Client: The target is an HTH merR-type domain-containing protein from unclassified Candidatus Pelagibacter.

Target sequence: MNKKKKAFKTVGEVCQILGLIDNTTGRNKTYLLRFWEKKFKQAKCSVVYNGRRYYSDDNIKVLHTIKSLLNDEGLTLNKVKMLLNEKKTKTEVDSKNDKYINHEQLKKIKKIISEIKNIL

Starting nanobody: QVKLEESGGGSVQAGGSLRLSCAASGHIFGFFYMGWFRQVPGKEREGVARINLFLGTTWYADSVRDRFTISQDNAKNTVYLQMNSLKLEDTAIYYCTLSNTGNLTTPGGYRVWGQGTQVTVSS

This is the structural model for those sequences.
Amino acid sequence: MNKKKKAFKTVGEVCQILGLIDNTTGRNKTYLLRFWEKKFKQAKCSVVYNGRRYYSDDNIKVLHTIKSLLNDEGLTLNKVKMLLNEKKTKTEVDSKNDKYINHEQLKKIKKIISEIKNIL
Amino acid sequence: QVKLEESGGGSVQAGGSLRLSCAASGHIFGFFYMGWFRQVPGKEREGVARINLFLGTTWYADSVRDRFTISQDNAKNTVYLQMNSLKLEDTAIYYCTLSNTGNLTTPGGYRVWGQGTQVTVSS
């Protein structure tokens, strides 16, 4: 049984789940979530209730993907925006730039982004 | 509440191979990284390999790139570290870890450690 009727998460809970925590103060980096919402239309919440934002598991998957592309894979904000916004992901890749990016990992990223777009 | 169970360590001659396994149990879902650190007594732990469980993307330390391969079996909540062409300097205690951050070298966020498994490479 899926017990999480409270499957939606607050901004603070999303920060905890994604590890968006200041290592010195222990405070949630909620400003990063607001920044990503401005930069990426896909970085949205599902529900606003009494002025508070609530995120579904699918919203959090998208936010995790954005965080990973920026922090782990070192992509620029504009590159991540392009990947998220492109409806028909071209398999053609700029070969010069891709020399310094793992080609197999880029293929995996594009596939997952396509699957996330289907959640929307 | 997440527990990590490691297996696969042991002794091998240089040039040989070993495969480490790390099985996660408990409530793990969707948003985590798994990987290995290793530690030689008297030195700090160093990151070895990591996999993003959702994206499937991987990271490797330069010292092990092209020799080690991390992979996952989502049906079993298990990751594997295939270690080929082992060298004497690969001798260490290998610790499996699960985290909600991709940075294997700095503290922060949620992190769970396995008990560690000894890998010994001899000539």

Consultant: Every structure and outcome here is predicted, and none is measured.

Client: What does the first round, Leu104Gly in the binder's CDR3 (numbered sequentially), do?

Consultant: Predicted affinity increases, making this the running best. Neither leucine nor glycine holds a steady contact here. Binder Phe31 newly reaches target Leu18, so the benefit may be indirect, through a more flexible loop.

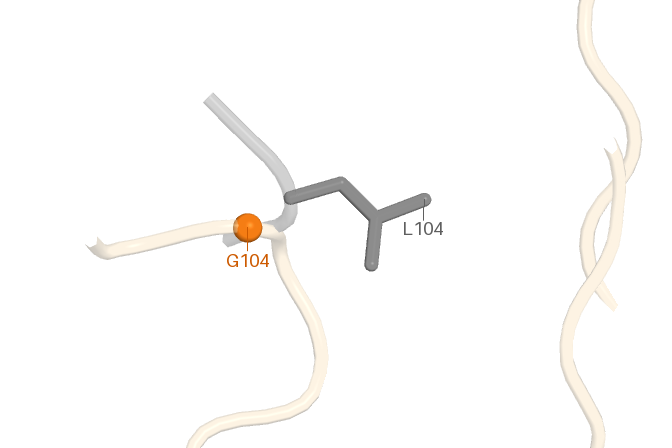
Leu104Gly, with no target residue near enough to draw; close-ups show old side chains gray, new ones orange and the target blue. The close-ups each come from a single predicted structure, whose polar contacts are dashed; the text goes by what most predictions agree on, which may be fewer bonds.

Client: What about Tyr33Leu/Gly56Val/Asn100Ser, across all three CDRs?

Consultant: The predicted effect is strongly negative, with no reliable docking. Binder Tyr33 lay against target His64 and hydrogen-bonded to Asp72, which leucine cannot do. Binder Gly56 and Asn100 made hydrogen bonds too, to target Lys111 and the Gln16 backbone respectively, so the blame cannot be assigned.

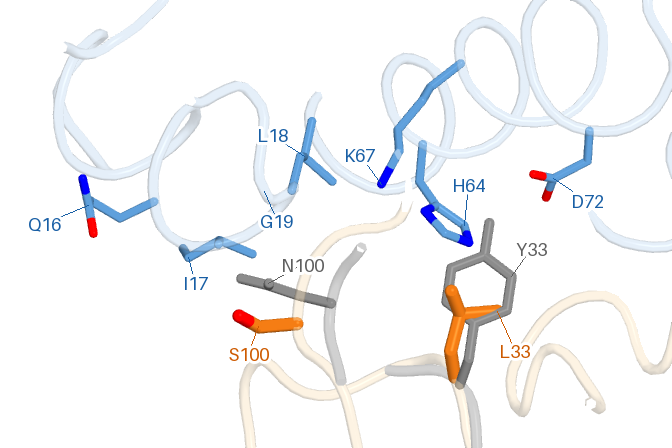
Asn100Ser and Tyr33Leu overlaid on the earlier pose, near target Gln16, His64 and Asp72.

Client: And Phe31Asn/Asn52His/Phe54Tyr, in CDR1 and CDR2?

Consultant: Predicted affinity falls sharply, and the binder's placement becomes uncertain. Its Phe31 covered target Ile17, Leu18 and Ile60, greasy residues ill suited to asparagine. Bulkier replacements could also disturb binder Asn52's hydrogen bonds to target His64 and Ser68, or binder Phe54's fit against target Ile116.

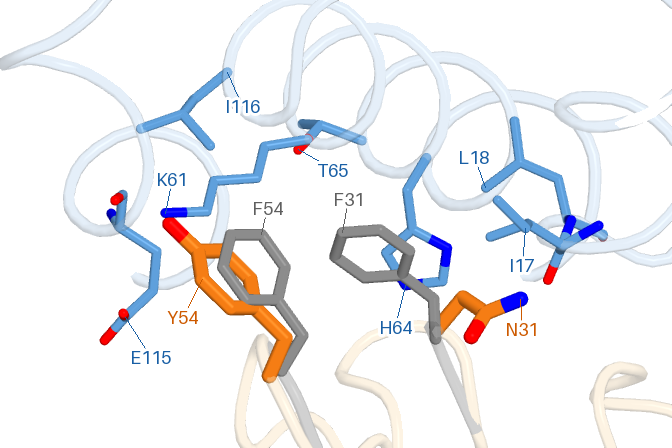
Phe54Tyr and Phe31Asn overlaid on the earlier pose, near target Ile17, His64 and Ile116.

Client: How does Gly30Phe in CDR1 fare?

Consultant: It is computed to be highly unfavorable. The new ring rests on target Ile17, which glycine only grazed, but binder Phe31 loses Ile17, Leu18 and Ile60. Despite small gains elsewhere, the neighboring rings may be competing for one patch.

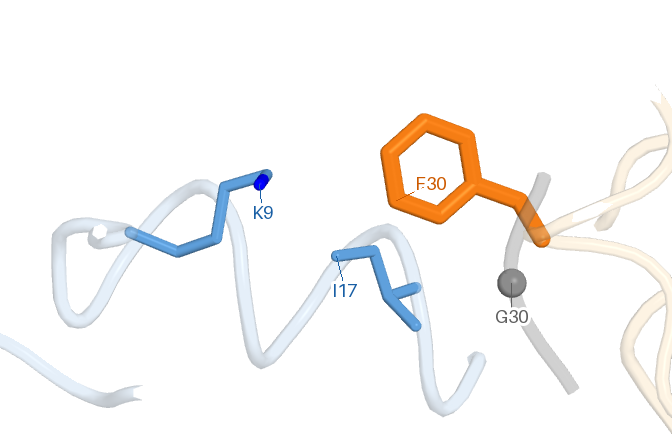
Gly30Phe with target Lys9 and Ile17.

Client: Next is Phe31Arg/Leu55Lys/Thr58Val, in CDR1 and CDR2.

Consultant: This is predicted to impair binding severely, leaving no trustworthy arrangement. Positive charges replace binder Phe31, on the target's Ile17 patch, and binder Leu55, against target Ile112. Burying either is probably costly. Binder Thr58 bonded to target Lys108 through its backbone, which valine could in principle preserve.

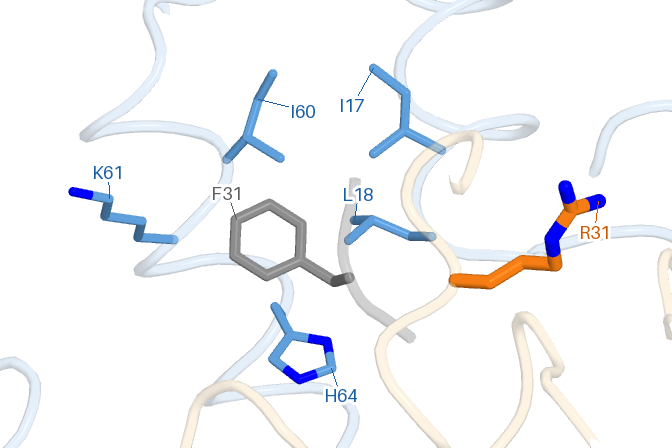
Phe31Arg overlaid on the earlier pose, near target Ile17, Leu18 and Ile60.

Client: What happens with Phe31Asn/Asn103Ser/Gly108Leu, in CDR1 and CDR3?

Consultant: Predicted affinity decreases steeply, and no convincing complex forms. Binder Asn103 had no stable contact, and Gly108 only brushed target Ile21. Losing the Phe31 ring from its hydrophobic patch is the likeliest cause, though it is not isolated.

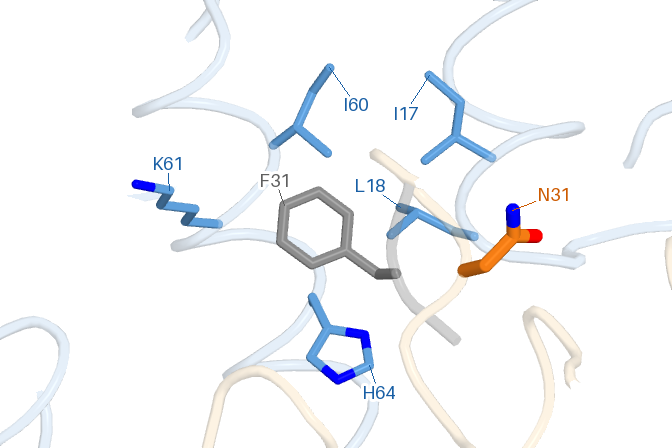
Phe31Asn with target Ile17, Leu18, Ile60 and His64.

Client: And Gly30Phe/Thr58Trp/Gly108Ser, one in each CDR?

Consultant: The predicted effect is positive, and all three join the running best. Binder Trp58 keeps the backbone bond to target Lys108, lies along that lysine and Glu104, and hydrogen-bonds to Glu104. The binder's framework Arg65 gains a salt bridge to that glutamate too.

Binder Phe30 again displaces Phe31 from target Ile17, while binder Ser108 holds no steady contact. Since Gly30Phe alone fared badly, tryptophan's broad ring plausibly drives the gain, but no variant isolates it.

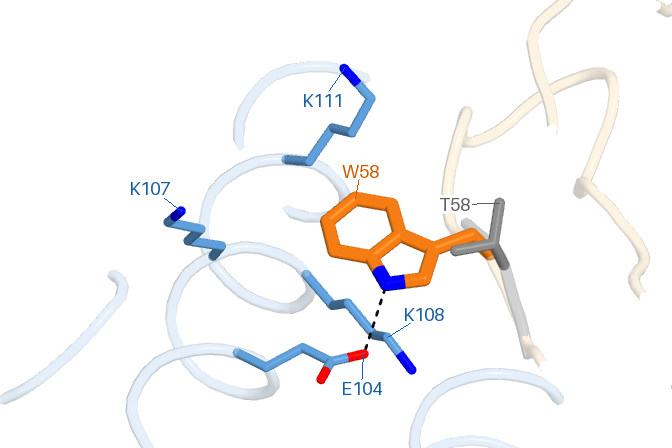
Thr58Trp with target Glu104, Lys107, Lys108 and Lys111.

Client: What does Pro107Gly do in CDR3?

Consultant: Predicted affinity is essentially unchanged, so the running best keeps proline, which has no lasting contact. Glycine skims target Asn23, and binder Ser108 gains a backbone hydrogen bond there, apparently with little net benefit.

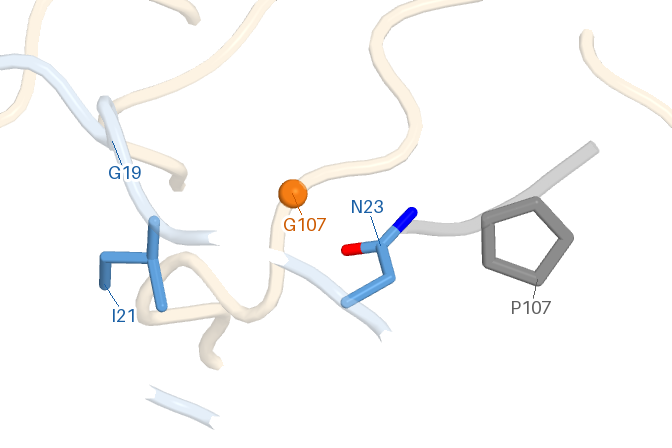
Pro107Gly, with the old binder overlaid on the new pose, near target Gly19, Ile21 and Asn23.

Client: How about Tyr33Ile/Phe54Ile/Asn100Gln, across the three CDRs?

Consultant: The combination is computed to be very unfavorable, with no dependable binding position. Isoleucine cannot supply binder Tyr33's hydrogen bond to target Asp72, and offers less surface than binder Phe54 did to target Lys61, Glu115 and Ile116. Glutamine may overshoot binder Asn100's bond to the target's Gln16 backbone. Any could be responsible.

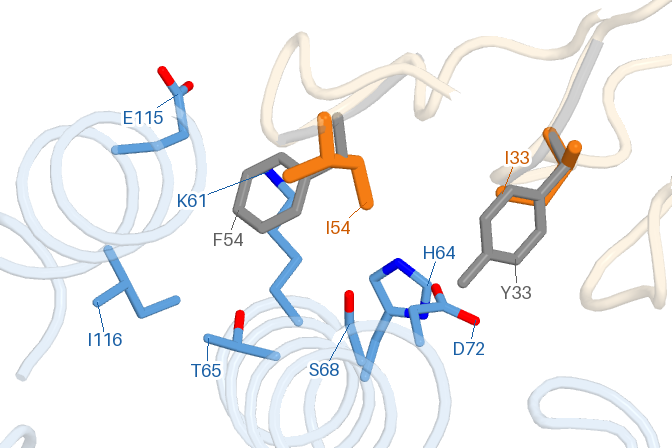
Phe54Ile and Tyr33Ile overlaid on the earlier pose, near target Lys61, Asp72 and Ile116.

Client: And Phe29Tyr/Tyr33Trp/Phe54Leu, in CDR1 and CDR2?

Consultant: Predicted affinity drops a long way, and the docking is unresolved. Binder Phe29, against target Asp57 and Lys61, gains a hydroxyl, Tyr33 loses the one suited to target Asp72, and Phe54 loses its ring. Hydrophobic character alone seems insufficient, though the individual effects are unknown.

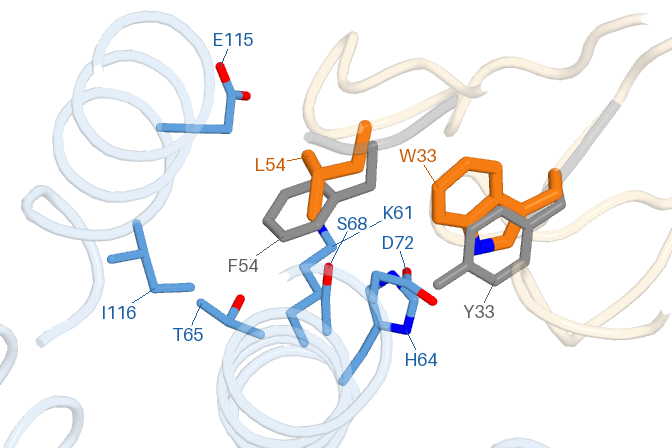
Phe54Leu and Tyr33Trp overlaid on the earlier pose, near target His64, Asp72 and Ile116.

Client: What of Phe32Ser/Thr57Ile/Trp58Arg, in the same loops?

Consultant: A large negative effect is predicted, without a credible complex. Serine removes binder Phe32's ring from target His64. Isoleucine enlarges binder Thr57, which sat against target Lys108 and Ile112. Arginine could pair with target Glu104, but sacrifices tryptophan's flat surface and brings positive charge beside the target's lysines.

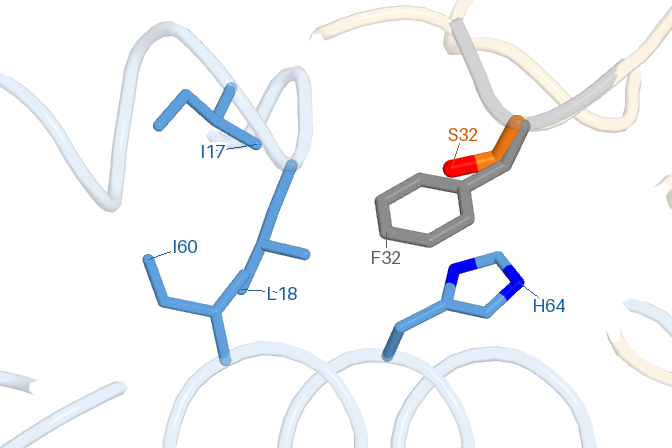
Phe32Ser overlaid on the earlier pose, near target Ile17, Ile60 and His64.

Client: What about Phe31Leu in CDR1?

Consultant: It is predicted to improve binding and enters the running best. With binder Phe30 in place, neither residue at 31 touches the target steadily. The binder's framework Lys76 gains a salt bridge to target Glu115. Leucine might ease crowding in the loop, but the contacts offer no direct explanation.

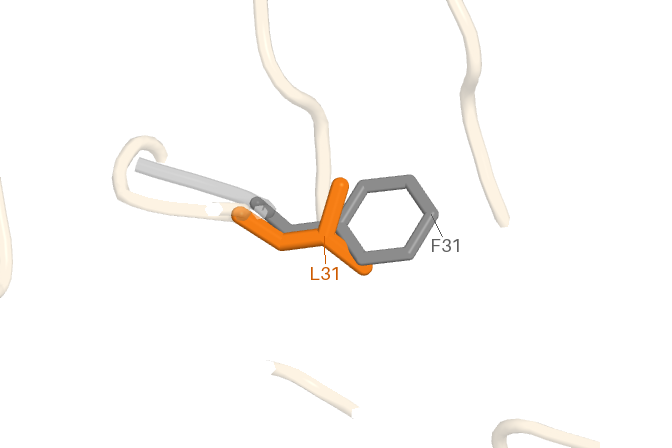
Phe31Leu, with no target residue near enough to draw.

Client: And Gly102Pro in CDR3?

Consultant: Predicted affinity falls markedly, and the binder finds no settled position. Glycine had no steady contact, so lost packing cannot explain this. Proline's rigid ring may forbid a backbone shape the loop needs.

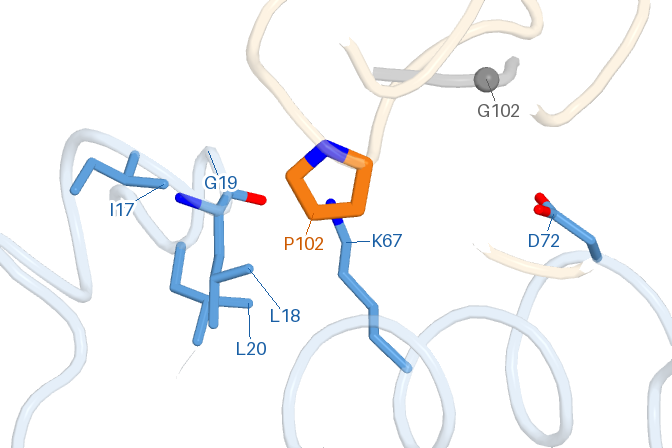
Gly102Pro overlaid on the earlier pose, near target Gly19, Lys67 and Asp72.

Client: How does Leu55Phe/Thr57Ser/Ser108Phe, in CDR2 and CDR3, turn out?

Consultant: It is predicted to impair binding greatly. Binder Phe55 keeps leucine's partners and adds target Ser68, Ser57 keeps threonine's, and Phe108 trades target Ile21 for the stretch from Asn23 to Gly26. However, binder Tyr33 loses target His64, and binder Asn100 loses its bond to the target's Ile17 backbone. The added bulk may push these anchors out of place.

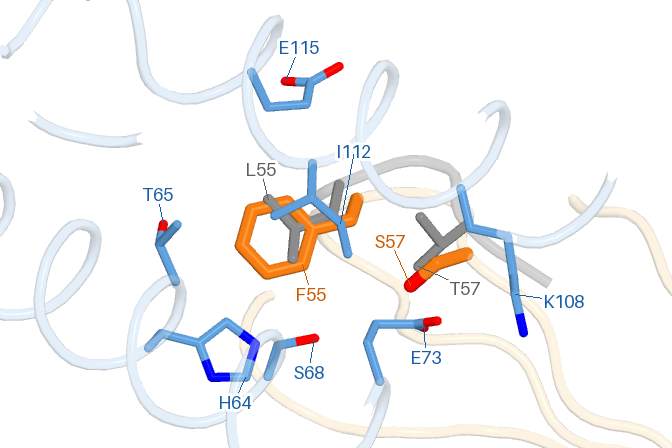
Leu55Phe and Thr57Ser with target His64, Ser68, Lys108 and Ile112.

Client: What does Leu55Ser do in CDR2?

Consultant: The predicted effect is heavily negative, and the docking becomes unreliable. Leucine bridged two helical stretches of the target, touching His64 and Thr65 on one and Ile112 and Glu115 on the other. Small, polar serine probably leaves that space unfilled.

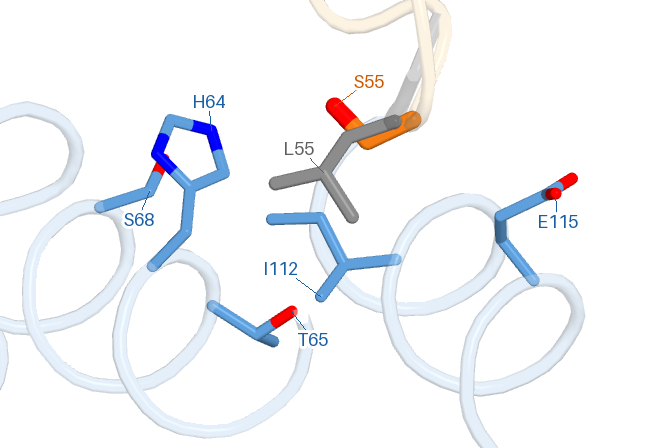
Leu55Ser overlaid on the earlier pose, near target His64, Thr65, Ile112 and Glu115.

Client: And Phe32Gln in CDR1?

Consultant: Predicted affinity decreases drastically, with no well-defined complex. The ring's only target partner was His64. Flexible, polar glutamine probably replaces neither that packing nor any support the ring gave its loop.

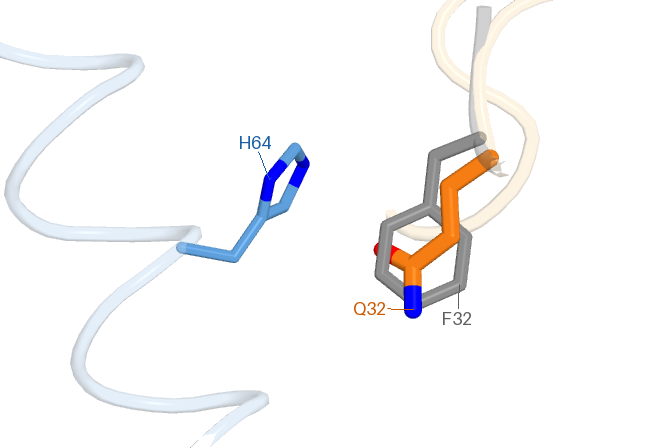
Phe32Gln overlaid on the earlier pose, near target His64.

Client: Which design is best overall?

Consultant: The one carrying Gly30Phe/Phe31Leu/Thr58Trp/Leu104Gly/Gly108Ser. Its predicted binding is far better than the starting nanobody's, and its interface is modelled with confidence.

Final sequence: QVKLEESGGGSVQAGGSLRLSCAASGHIFFLFYMGWFRQVPGKEREGVARINLFLGTWWYADSVRDRFTISQDNAKNTVYLQMNSLKLEDTAIYYCTLSNTGNGTTPSGYRVWGQGTQVTVSS

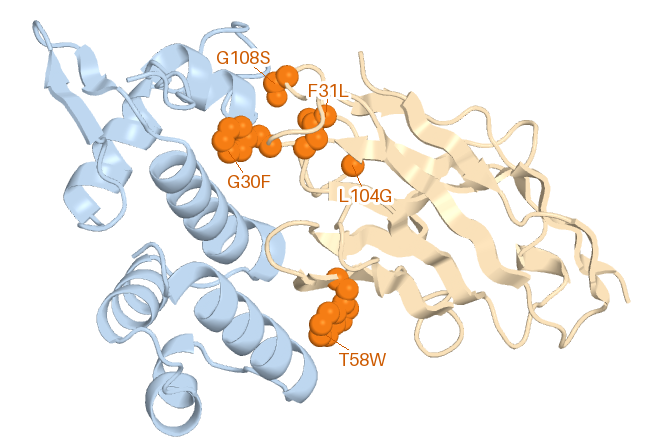
The final complex, with the target pale blue, the binder pale orange and side chains differing from the start as orange spheres.

Client: What does this target want from a binder?

Consultant: The predictions favor surrounding target His64 with binder Phe32, Tyr33, Leu55 and a hydrogen-bonding Asn52. Single mutations give the clearest support for a ring at 32, a hydrophobic side chain at 55 and glycine over proline at 102.

With less direct evidence, they favor binder Phe30 on target Ile17 and Ile60, helped by leucine at 31, along with binder Phe54 on target Ile116 and binder Trp58 along target Glu104 and Lys108. Polar links complete the interface: binder Tyr33 to target Asp72, binder Asn100 to the target's Gln16 and Ile17 backbone, and binder Arg65 and Lys76 to target Glu104 and Glu115.

They disfavor polar or charged replacements on the hydrophobic patches, stiffening CDR3 at 102, and extra bulk that displaces existing anchors.